Q: A tyrosine on the target lies among the binder's phenylalanines and hydrogen-bonds to one of its aspartates. The target is the DNA repair protein RecO from Candidatus Roizmanbacteria, and the design is a 63-residue minibinder.

Target: MSYRIHKEADEGIVLVKKQVLHSDVLIVVFTHHFGKIALLAKGIQKITSKRISALQTGNIVKVIFSEKNNSLKYLSSVELISHLSAIKKDLVKMQHLYILLFMFDRLLPDSQKDPSTYGVCKRLLIQLAREKTNSIFLTKAMSEVLVQLGYGACNSYDECATITEEIIGKKMPVVLV

Starting binder: MLTKEEIQKKLQEAQKEYEKLYKEYEEEKKKNKGGKSKKANSLLFKADSVFDSFFEKLFEQNR

Computed backbone of the complex, before any changes:
Amino acid sequence: MSYRIHKEADEGIVLVKKQVLHSDVLIVVFTHHFGKIALLAKGIQKITSKRISALQTGNIVKVIFSEKNNSLKYLSSVELISHLSAIKKDLVKMQHLYILLFMFDRLLPDSQKDPSTYGVCKRLLIQLAREKTNSIFLTKAMSEVLVQLGYGACNSYDECATITEEIIGKKMPVVLV
Amino acid sequence: MLTKEEIQKKLQEAQKEYEKLYKEYEEEKKKNKGGKSKKANSLLFKADSVFDSFFEKLFEQNR
Repeated sequence: MSYRIHKEADEGIVLVKKQVLHSDVLIVVFTHHFGKIALLAKGIQKITSKRISALQTGNIVKVIFSEKNNSLKYLSSVELISHLSAIKKDLVKMQHLYILLFMFDRLLPDSQKDPSTYGVCKRLLIQLAREKTNSIFLTKAMSEVLVQLGYGACNSYDECATITEEIIGKKMPVVLV
Repeated sequence: MLTKEEIQKKLQEAQKEYEKLYKEYEEEKKKNKGGKSKKANSLLFKADSVFDSFFEKLFEQNR
């Protein structure tokens, strides 16, 4: 008997990157059809700058990945769909980006298909990238995520953060705006 | 626990470090005419990681 490498293609949001070993990176992606999954990108120094740029935190990407026997998934290719690099020049947008990504990473279950939640998360990041952000936007975005996941709505950062902290058991940061 | 002013200052420092590394990446990229470069790849990854590292520490500092 021989293994066949299963390749899948999907759209997703890059939530977290963690360096493992010397040149490998584990990338947590919230995908449209496979839920939140972890992909191993081997040898990042050998891939093109375009592909490394596509993997920036918060980007919306198309990924091709392979899987063997429900084990570790390997990133085969990545293509940028929408970048959020302009956010990194706006300190308020960047803080709001990382708060939302932190919530997505901690609140979303692993490998659970949820296309409607993906749609909400994607829309919120696109809105953050395209529009001026403030405390009102952040609060509404956080509340929308919590309501989407079956938790209570909230009307301030502190209220949304308290609900989130109760779910994940970890403190949320102080907000600059 | 850091104040809002301390967090803002540290975030501005992170932004400057990101800009520095990204500029070095762009210079290294030009030397290689857009081809593969281990140095350029490392610079780009480090630049992107500046904010990842800052926020990871910020989220972990509270207890």

How do they fit together?

A: That tyrosine is Y98. The binder's second helix sets F51, F55 and F59 against it, while binder D48 and D52 form salt bridges with target K17. The first helix rests on target L91 and L176. Every structure and binding effect here is computed, not measured.

Q: The starting design is the running best, and each variant builds on the running best of the moment. After Q15E/F55V, how well does this binder bind?

A: Probably far less well than before. Binder Q15 originally touches target L91, and F55 lies against target M94, Q95 and Y98. The variant cannot be placed reliably. Valine may be too short to fill the ring's space, but either change could be responsible.

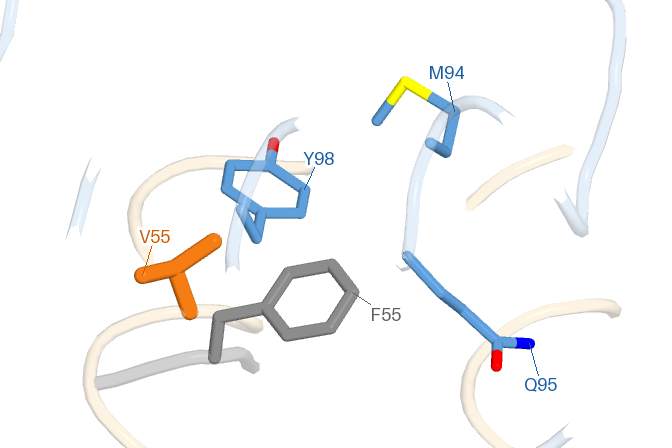
F55V beside target M94, Q95 and Y98, with the old side chain gray, the new one orange and target residues blue. Dashes in these pictures mark polar contacts in a single prediction; the text follows the consensus of the predictions, so the two can differ.

Q: Describe the binding consequence of F55Y.

A: Decline, in the prediction. The tyrosine keeps target Y98 but loses M94 and Q95, and binder Y25 leaves target S49. Only a hydroxyl is added, which suggests that a polar tip on this ring suits the patch poorly.

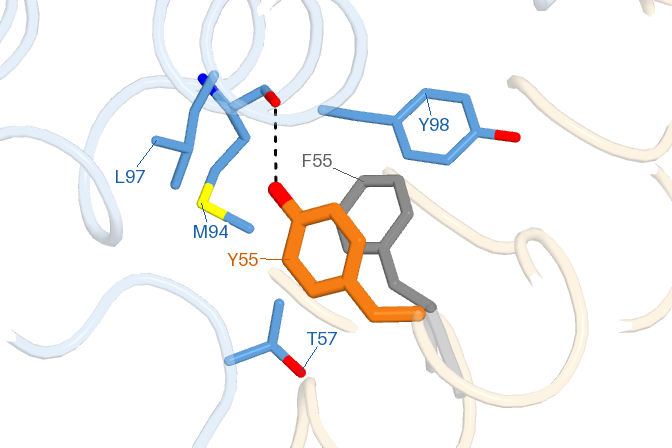
F55Y near target T57, M94, L97 and Y98, with the old binder laid onto the new pose.

Q: What's the verdict on F55Y/E60F?

A: Unfavourable, with weaker predicted binding. This time binder Y55 reaches target Q95 and Y98 but still misses M94. Binder position 60 makes no lasting contact as glutamate or phenylalanine, so the added ring seems to offer nothing in return.

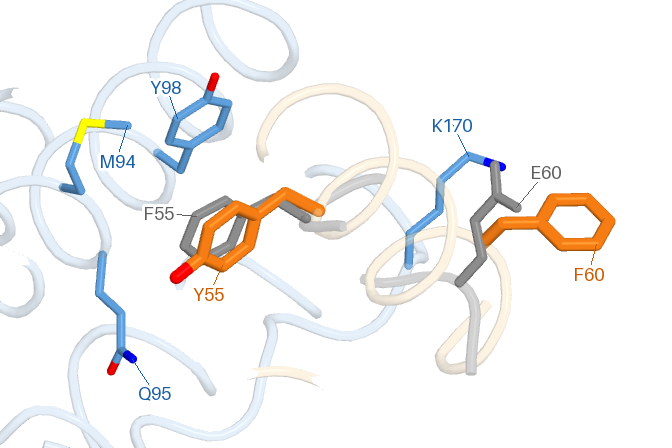
F55Y/E60F with target M94, Q95, Y98 and K170.

Q: How well does the binder bind after K36V/D52L?

A: Probably much less well. Binder K36 hydrogen-bonds to the backbone of target K46, while D52 pairs with target K17 and hydrogen-bonds to T57 and Y98. Hydrocarbon side chains can make none of those bonds, a plausible cause, though there is no dependable model of the new complex.

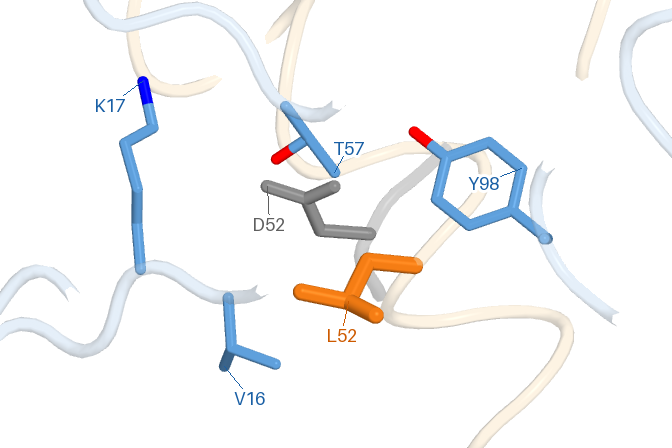
D52L with target V16, K17, T57 and Y98.

Q: What does L11W/F59E do to binding?

A: A decline is expected. Binder L11 starts against target L91, and F59 among target Y98, I99, F102 and P173. The variant's placement is uncertain. A carboxylate would probably be costly in that hydrophobic patch, but the bulky tryptophan could also contribute.

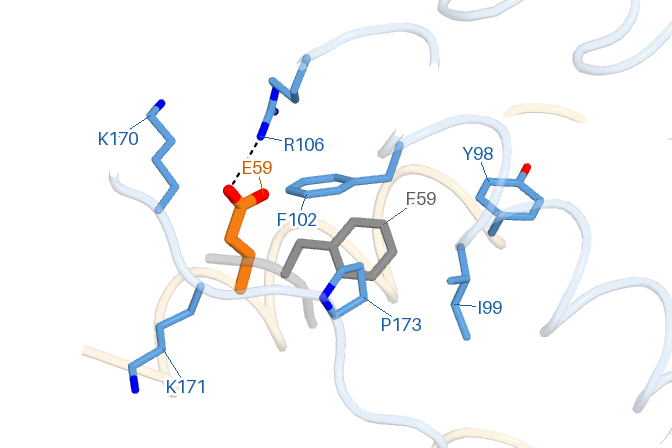
F59E with target Y98, I99, F102 and P173 among the surrounding residues.

Q: What's the verdict on K36Q/F59H?

A: Unfavourable: modelled binding weakens. Binder Q36 touches target T48 instead of bonding to the K46 backbone, and H59 retains only target F102. Binder L11 gains target Q95, while binder K4 loses target V174. The smaller, more polar histidine seems to cover the patch poorly, although its effect isn't isolated.

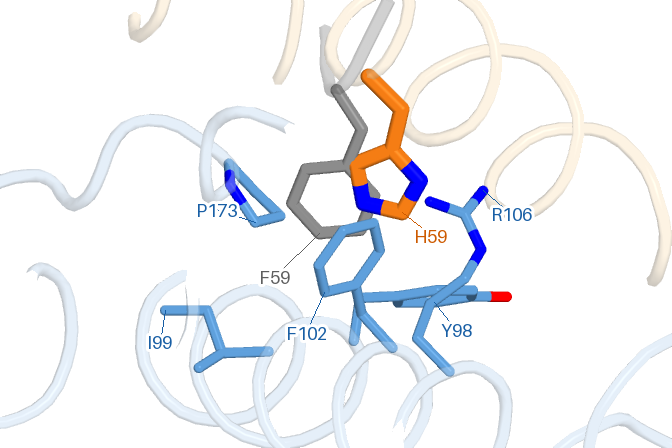
F59H with target Y98, I99, F102, R106 and P173.

Q: After F55V/N62E, how well does it bind?

A: Probably less well than before. Binder N62 lies against target K171 and hydrogen-bonds to the M172 backbone. Glutamate lacks its amide donor, and valine again removes the ring beside target M94. Either could matter, and no trustworthy arrangement emerges to distinguish them.

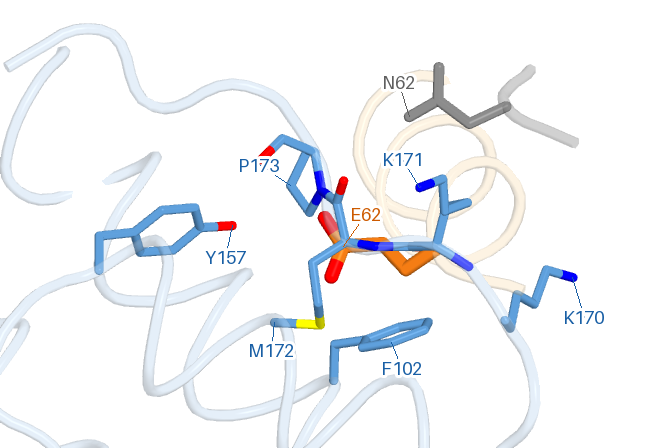
N62E near target K170, K171, M172 and P173, with the variant laid onto the earlier design's pose.

Q: Sum up the binding consequence of K36R/D52I.

A: A predicted decline, with no settled position on the target. Arginine preserves the charge of binder K36, whereas isoleucine cannot reproduce D52's side-chain bonds to target K17, T57 and Y98. That makes D52I the likelier cause, by inference only.

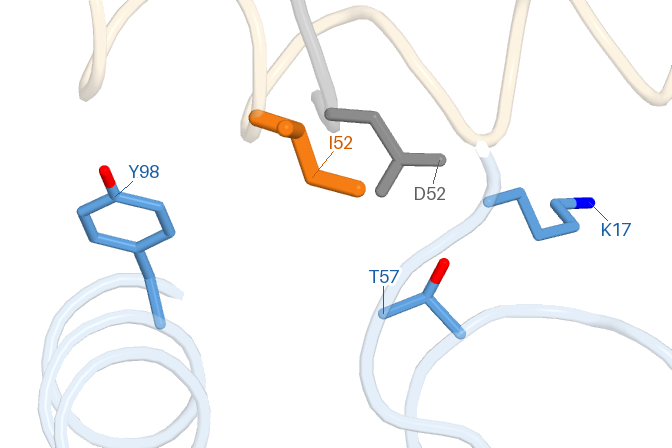
D52I with target K17, T57 and Y98.

Q: And the verdict on D48F/D52E?

A: Unfavourable, with weaker binding expected. Binder F48 touches target H83 and K88, giving up the aspartate's salt bridges to K17 and K88. Binder E52 holds target K17 and T57 but loses Y98. The binder shifts, bringing its Y18 and Y22 to target K89 while losing other contacts, including its N41 bond to the target I47 backbone. The new packing apparently doesn't repay the lost polar bonds.

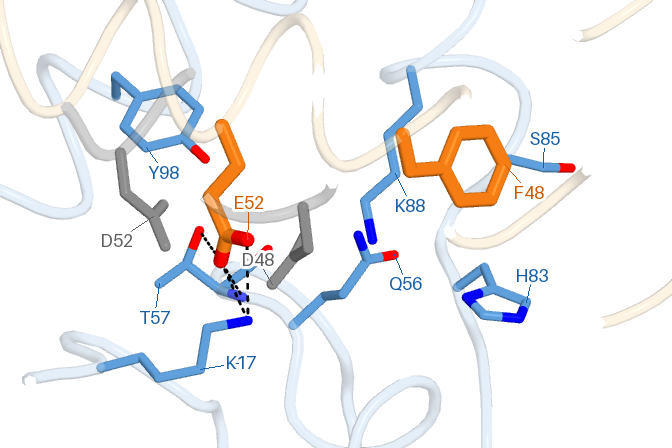
D48F/D52E with target K17, T57, H83, K88 and Y98.

Q: After Q15Y/N41I, how well does this binder bind?

A: Probably less well. Binder Q15 sits by target L91, and N41 hydrogen-bonds to target S49 and the I47 backbone while touching I52. An isoleucine side chain cannot supply those bonds, but the new complex is too uncertain to show what either replacement does.

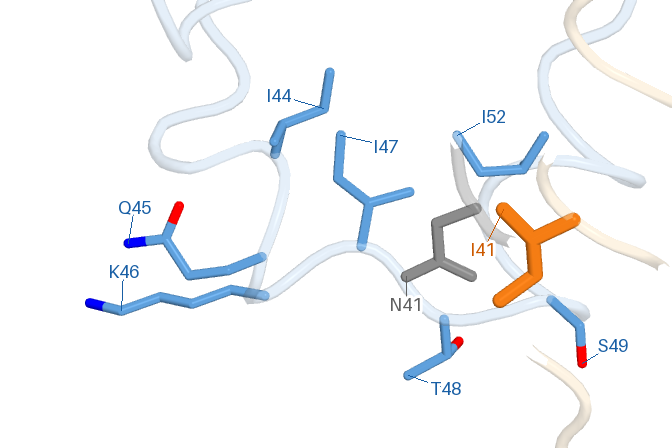
N41I with target I47, S49, I52 and their neighbours.

Q: A verdict on the effect of F59L on binding?

A: Decline, as computed. Leucine keeps target F102 and P173 but no longer reaches Y98 or I99. Binder L11 picks up target Q95, while binder Y25 and F45 lose target S49 and I44, respectively. This lone change suggests that being hydrophobic isn't enough here, and the ring's reach matters.

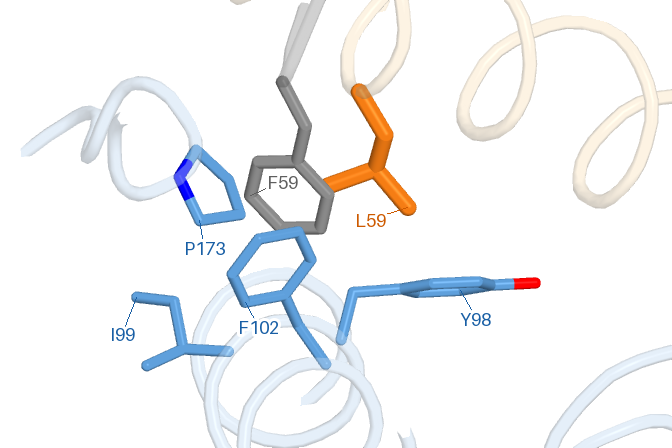
F59L with target Y98, I99, F102 and P173.

Q: What's the verdict on F59Y/N62S?

A: Unfavourable: predicted binding is weaker. The binder moves, and its Y59 meets target V16 and F102, leaving Y98, I99 and P173. Binder S62 trades target K171 and M172 for F102, and binder R63 ends up near the similarly charged target R106. The added ring hydroxyl or the lost bond to M172 could drive the shift.

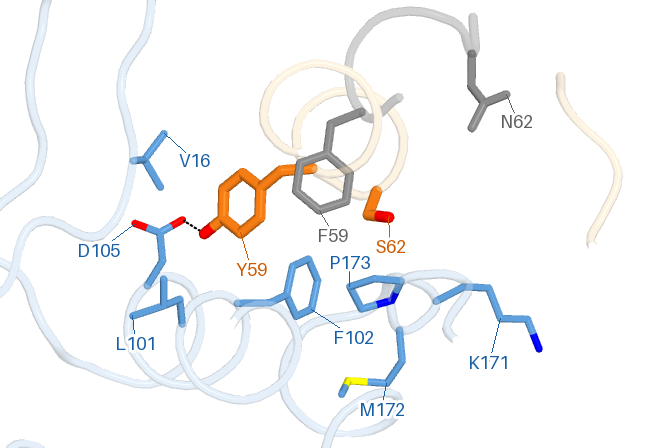
F59Y/N62S near target V16, F102, K171, M172 and P173, with the old binder laid onto the new pose.

Q: How well does it bind after D52V/N62L?

A: Probably far less well than before. Valine removes the binder carboxylate that engages target K17, T57 and Y98, and leucine removes the amide beside the target M172 backbone. Polar target groups may be left without partners at both sites, though the modelling cannot say where the variant sits.

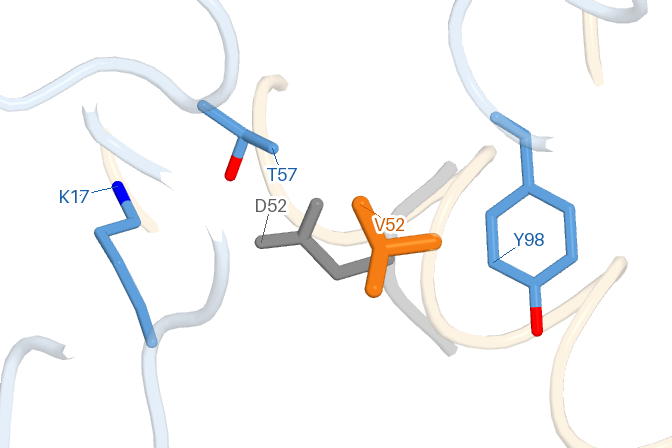
D52V with target K17, T57 and Y98.

Q: Describe the binding consequence of Q15K/F51L.

A: Improvement, in the prediction, and this becomes the running best. Binder K15 keeps target L91 and adds K89 and M94, while binder L51 keeps target M94 and Y98 and adds K88. Binder D48 gains a hydrogen bond to target T57 and binder K36 meets target T48, though D52's backbone bond to target Y98 goes. Lysine's long chain and the smaller leucine may allow a closer fit, but the credit belongs to the pair.

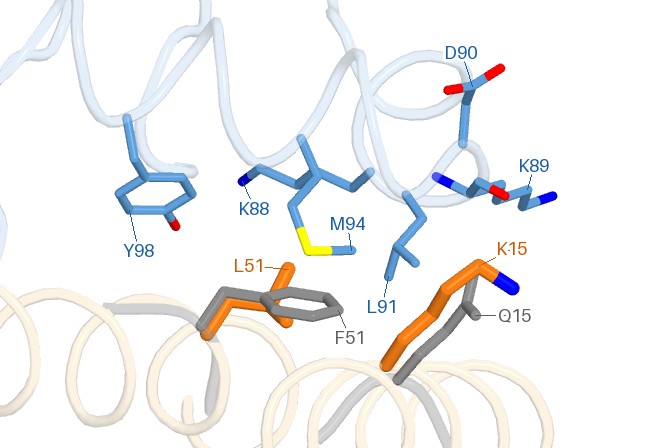
Q15K/F51L with target K88, K89, L91, M94 and Y98.

Q: With Q15K/F51L carried forward, what's the verdict on F55W?

A: Favourable: predicted binding improves, and the change joins the running best. Binder W55 meets the same target residues as the phenylalanine, M94, Q95 and Y98. Its larger ring may cover them more fully without the projecting hydroxyl of tyrosine. On the binder's first helix, K4 leaves target V174 and hydrogen-bonds to the V175 backbone, and Q8 gains a bond to the target L176 backbone.

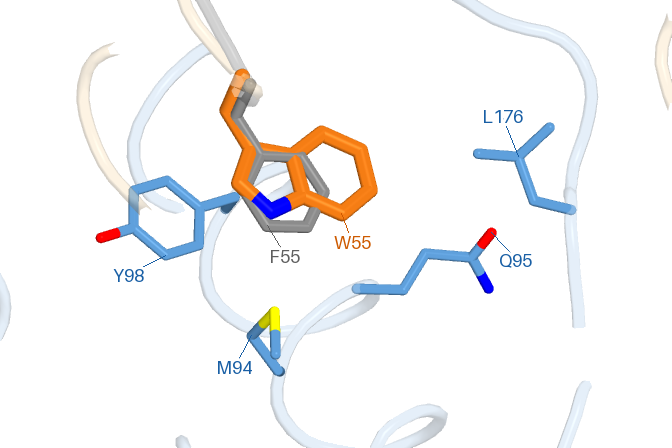
F55W with target M94, Q95, Y98 and L176.

Q: After R63D, how well does this binder bind?

A: Probably about as well as before, so the running best keeps R63. This is the binder's last residue, and neither arginine nor aspartate stays in touch with the target, which may be why reversing the charge matters so little.

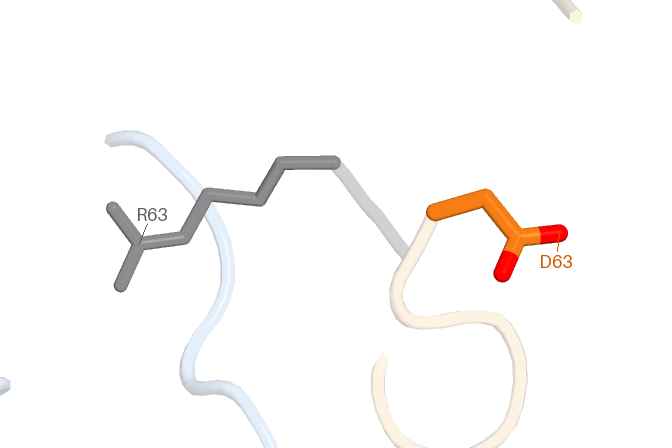
R63D with the old binder laid onto the new pose and no target residue near enough to draw.

Q: What does K15E/D48N do to binding?

A: Decline, and a large one is predicted. In the running best, binder K15 hydrogen-bonds to the backbone of target K89 and lies along K89, L91 and M94. Binder D48 forms salt bridges with target K17 and K88 and hydrogen-bonds to T57. Glutamate lacks lysine's donor group, and asparagine keeps aspartate's size but not its charge. Both losses could hurt, and with the variant's position unresolved they can't be separated.

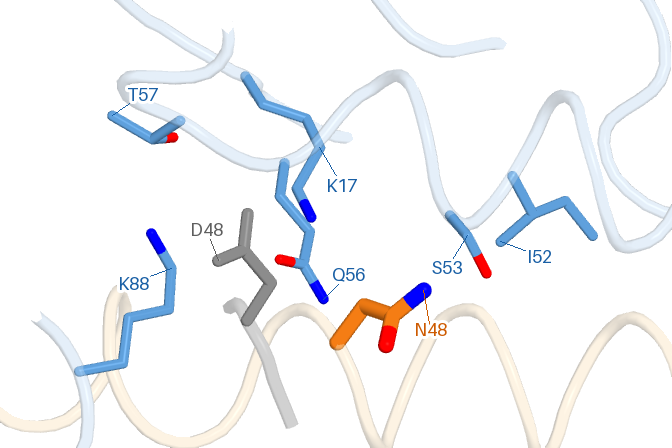
D48N with target K17, Q56, T57 and K88.

Q: What's the verdict on K38D/F45W?

A: Favourable, with stronger binding expected, and both changes enter the running best. Binder W45 keeps target K17, V25 and I44 and extends to I52. Binder K38 only grazes target Q45, and D38 makes no persistent contact. The broader ring on a largely hydrophobic surface is a plausible explanation, but neither change is tested alone.

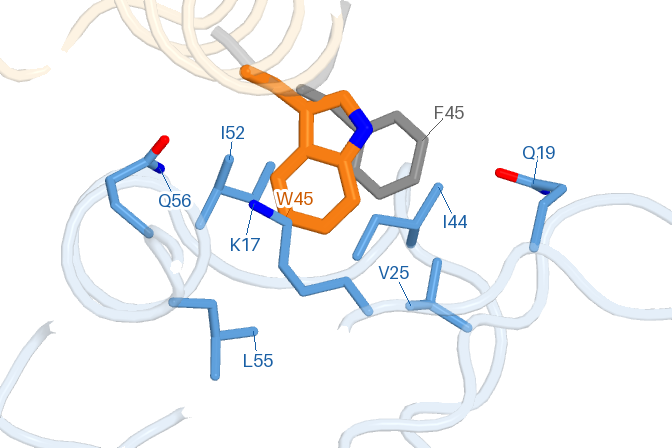
F45W with target K17, V25, I44 and I52 among the surrounding residues.

Q: How well does the binder bind after K15F?

A: Probably much less well, so K15 stays. The ring touches target D90, L91 and M94, but loses K89 and the hydrogen bond to its backbone. Binder Y18 and Y22 also leave target K88 and S85, respectively, and binder D48 loses a hydrogen bond to target T57. This suggests that lysine's slim chain and bonding tip help seat the helix in a way a rigid ring cannot.

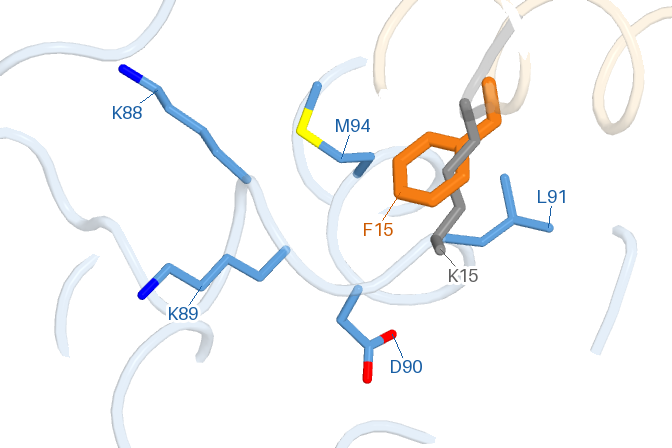
K15F with target K88, K89, D90, L91 and M94.

Q: Which design is best overall?

A: The one carrying Q15K/K38D/F45W/F51L/F55W. It is predicted to bind far better than the start, and its interface is modelled with confidence.

Final binder: MLTKEEIQKKLQEAKKEYEKLYKEYEEEKKKNKGGKSDKANSLLWKADSVLDSFWEKLFEQNR

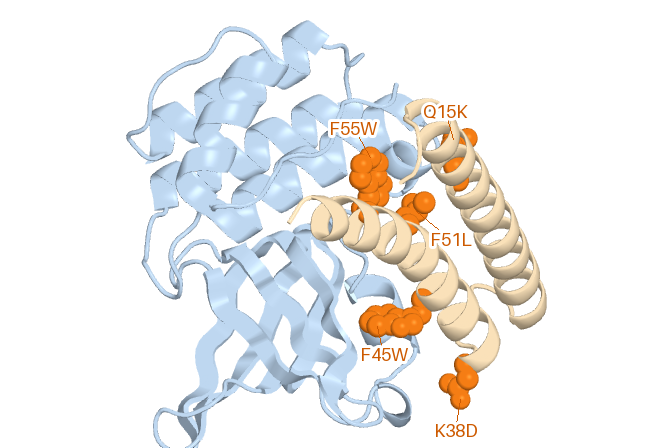
The whole final complex, with the target pale blue, the binder pale orange and the side chains that differ from the start as orange spheres.

Q: What does this target want from a binder?

A: The predictions favour a helix with two aspartates flanked by large hydrophobic side chains. Binder D48 and D52 share target K17 and T57, with D48 also reaching K88 and D52 reaching Y98. Every variant replacing either fares worse, even with asparagine or glutamate, though always alongside another change.

Around them, the predictions favour tryptophan at binder position 55, against target M94, Q95 and Y98, and phenylalanine at 59, against target Y98, F102 and P173. Tryptophan at 45 and leucine at 51 also fit, each arriving as half of a pair. On the first helix, lysine is preferred at 15, where it bonds to the target K89 backbone, while binder K4, I7, Q8 and L11 gather around target L176. Binder N41 and N62 seem worth keeping at the edges, again on paired evidence.

The choices to avoid, by these predictions, are uncharged residues at binder positions 48 and 52, valine or tyrosine at 55, smaller or more polar side chains at 59, and rings or glutamate at 15. Reversing the charge at the binder's free end, position 63, appears to make little difference.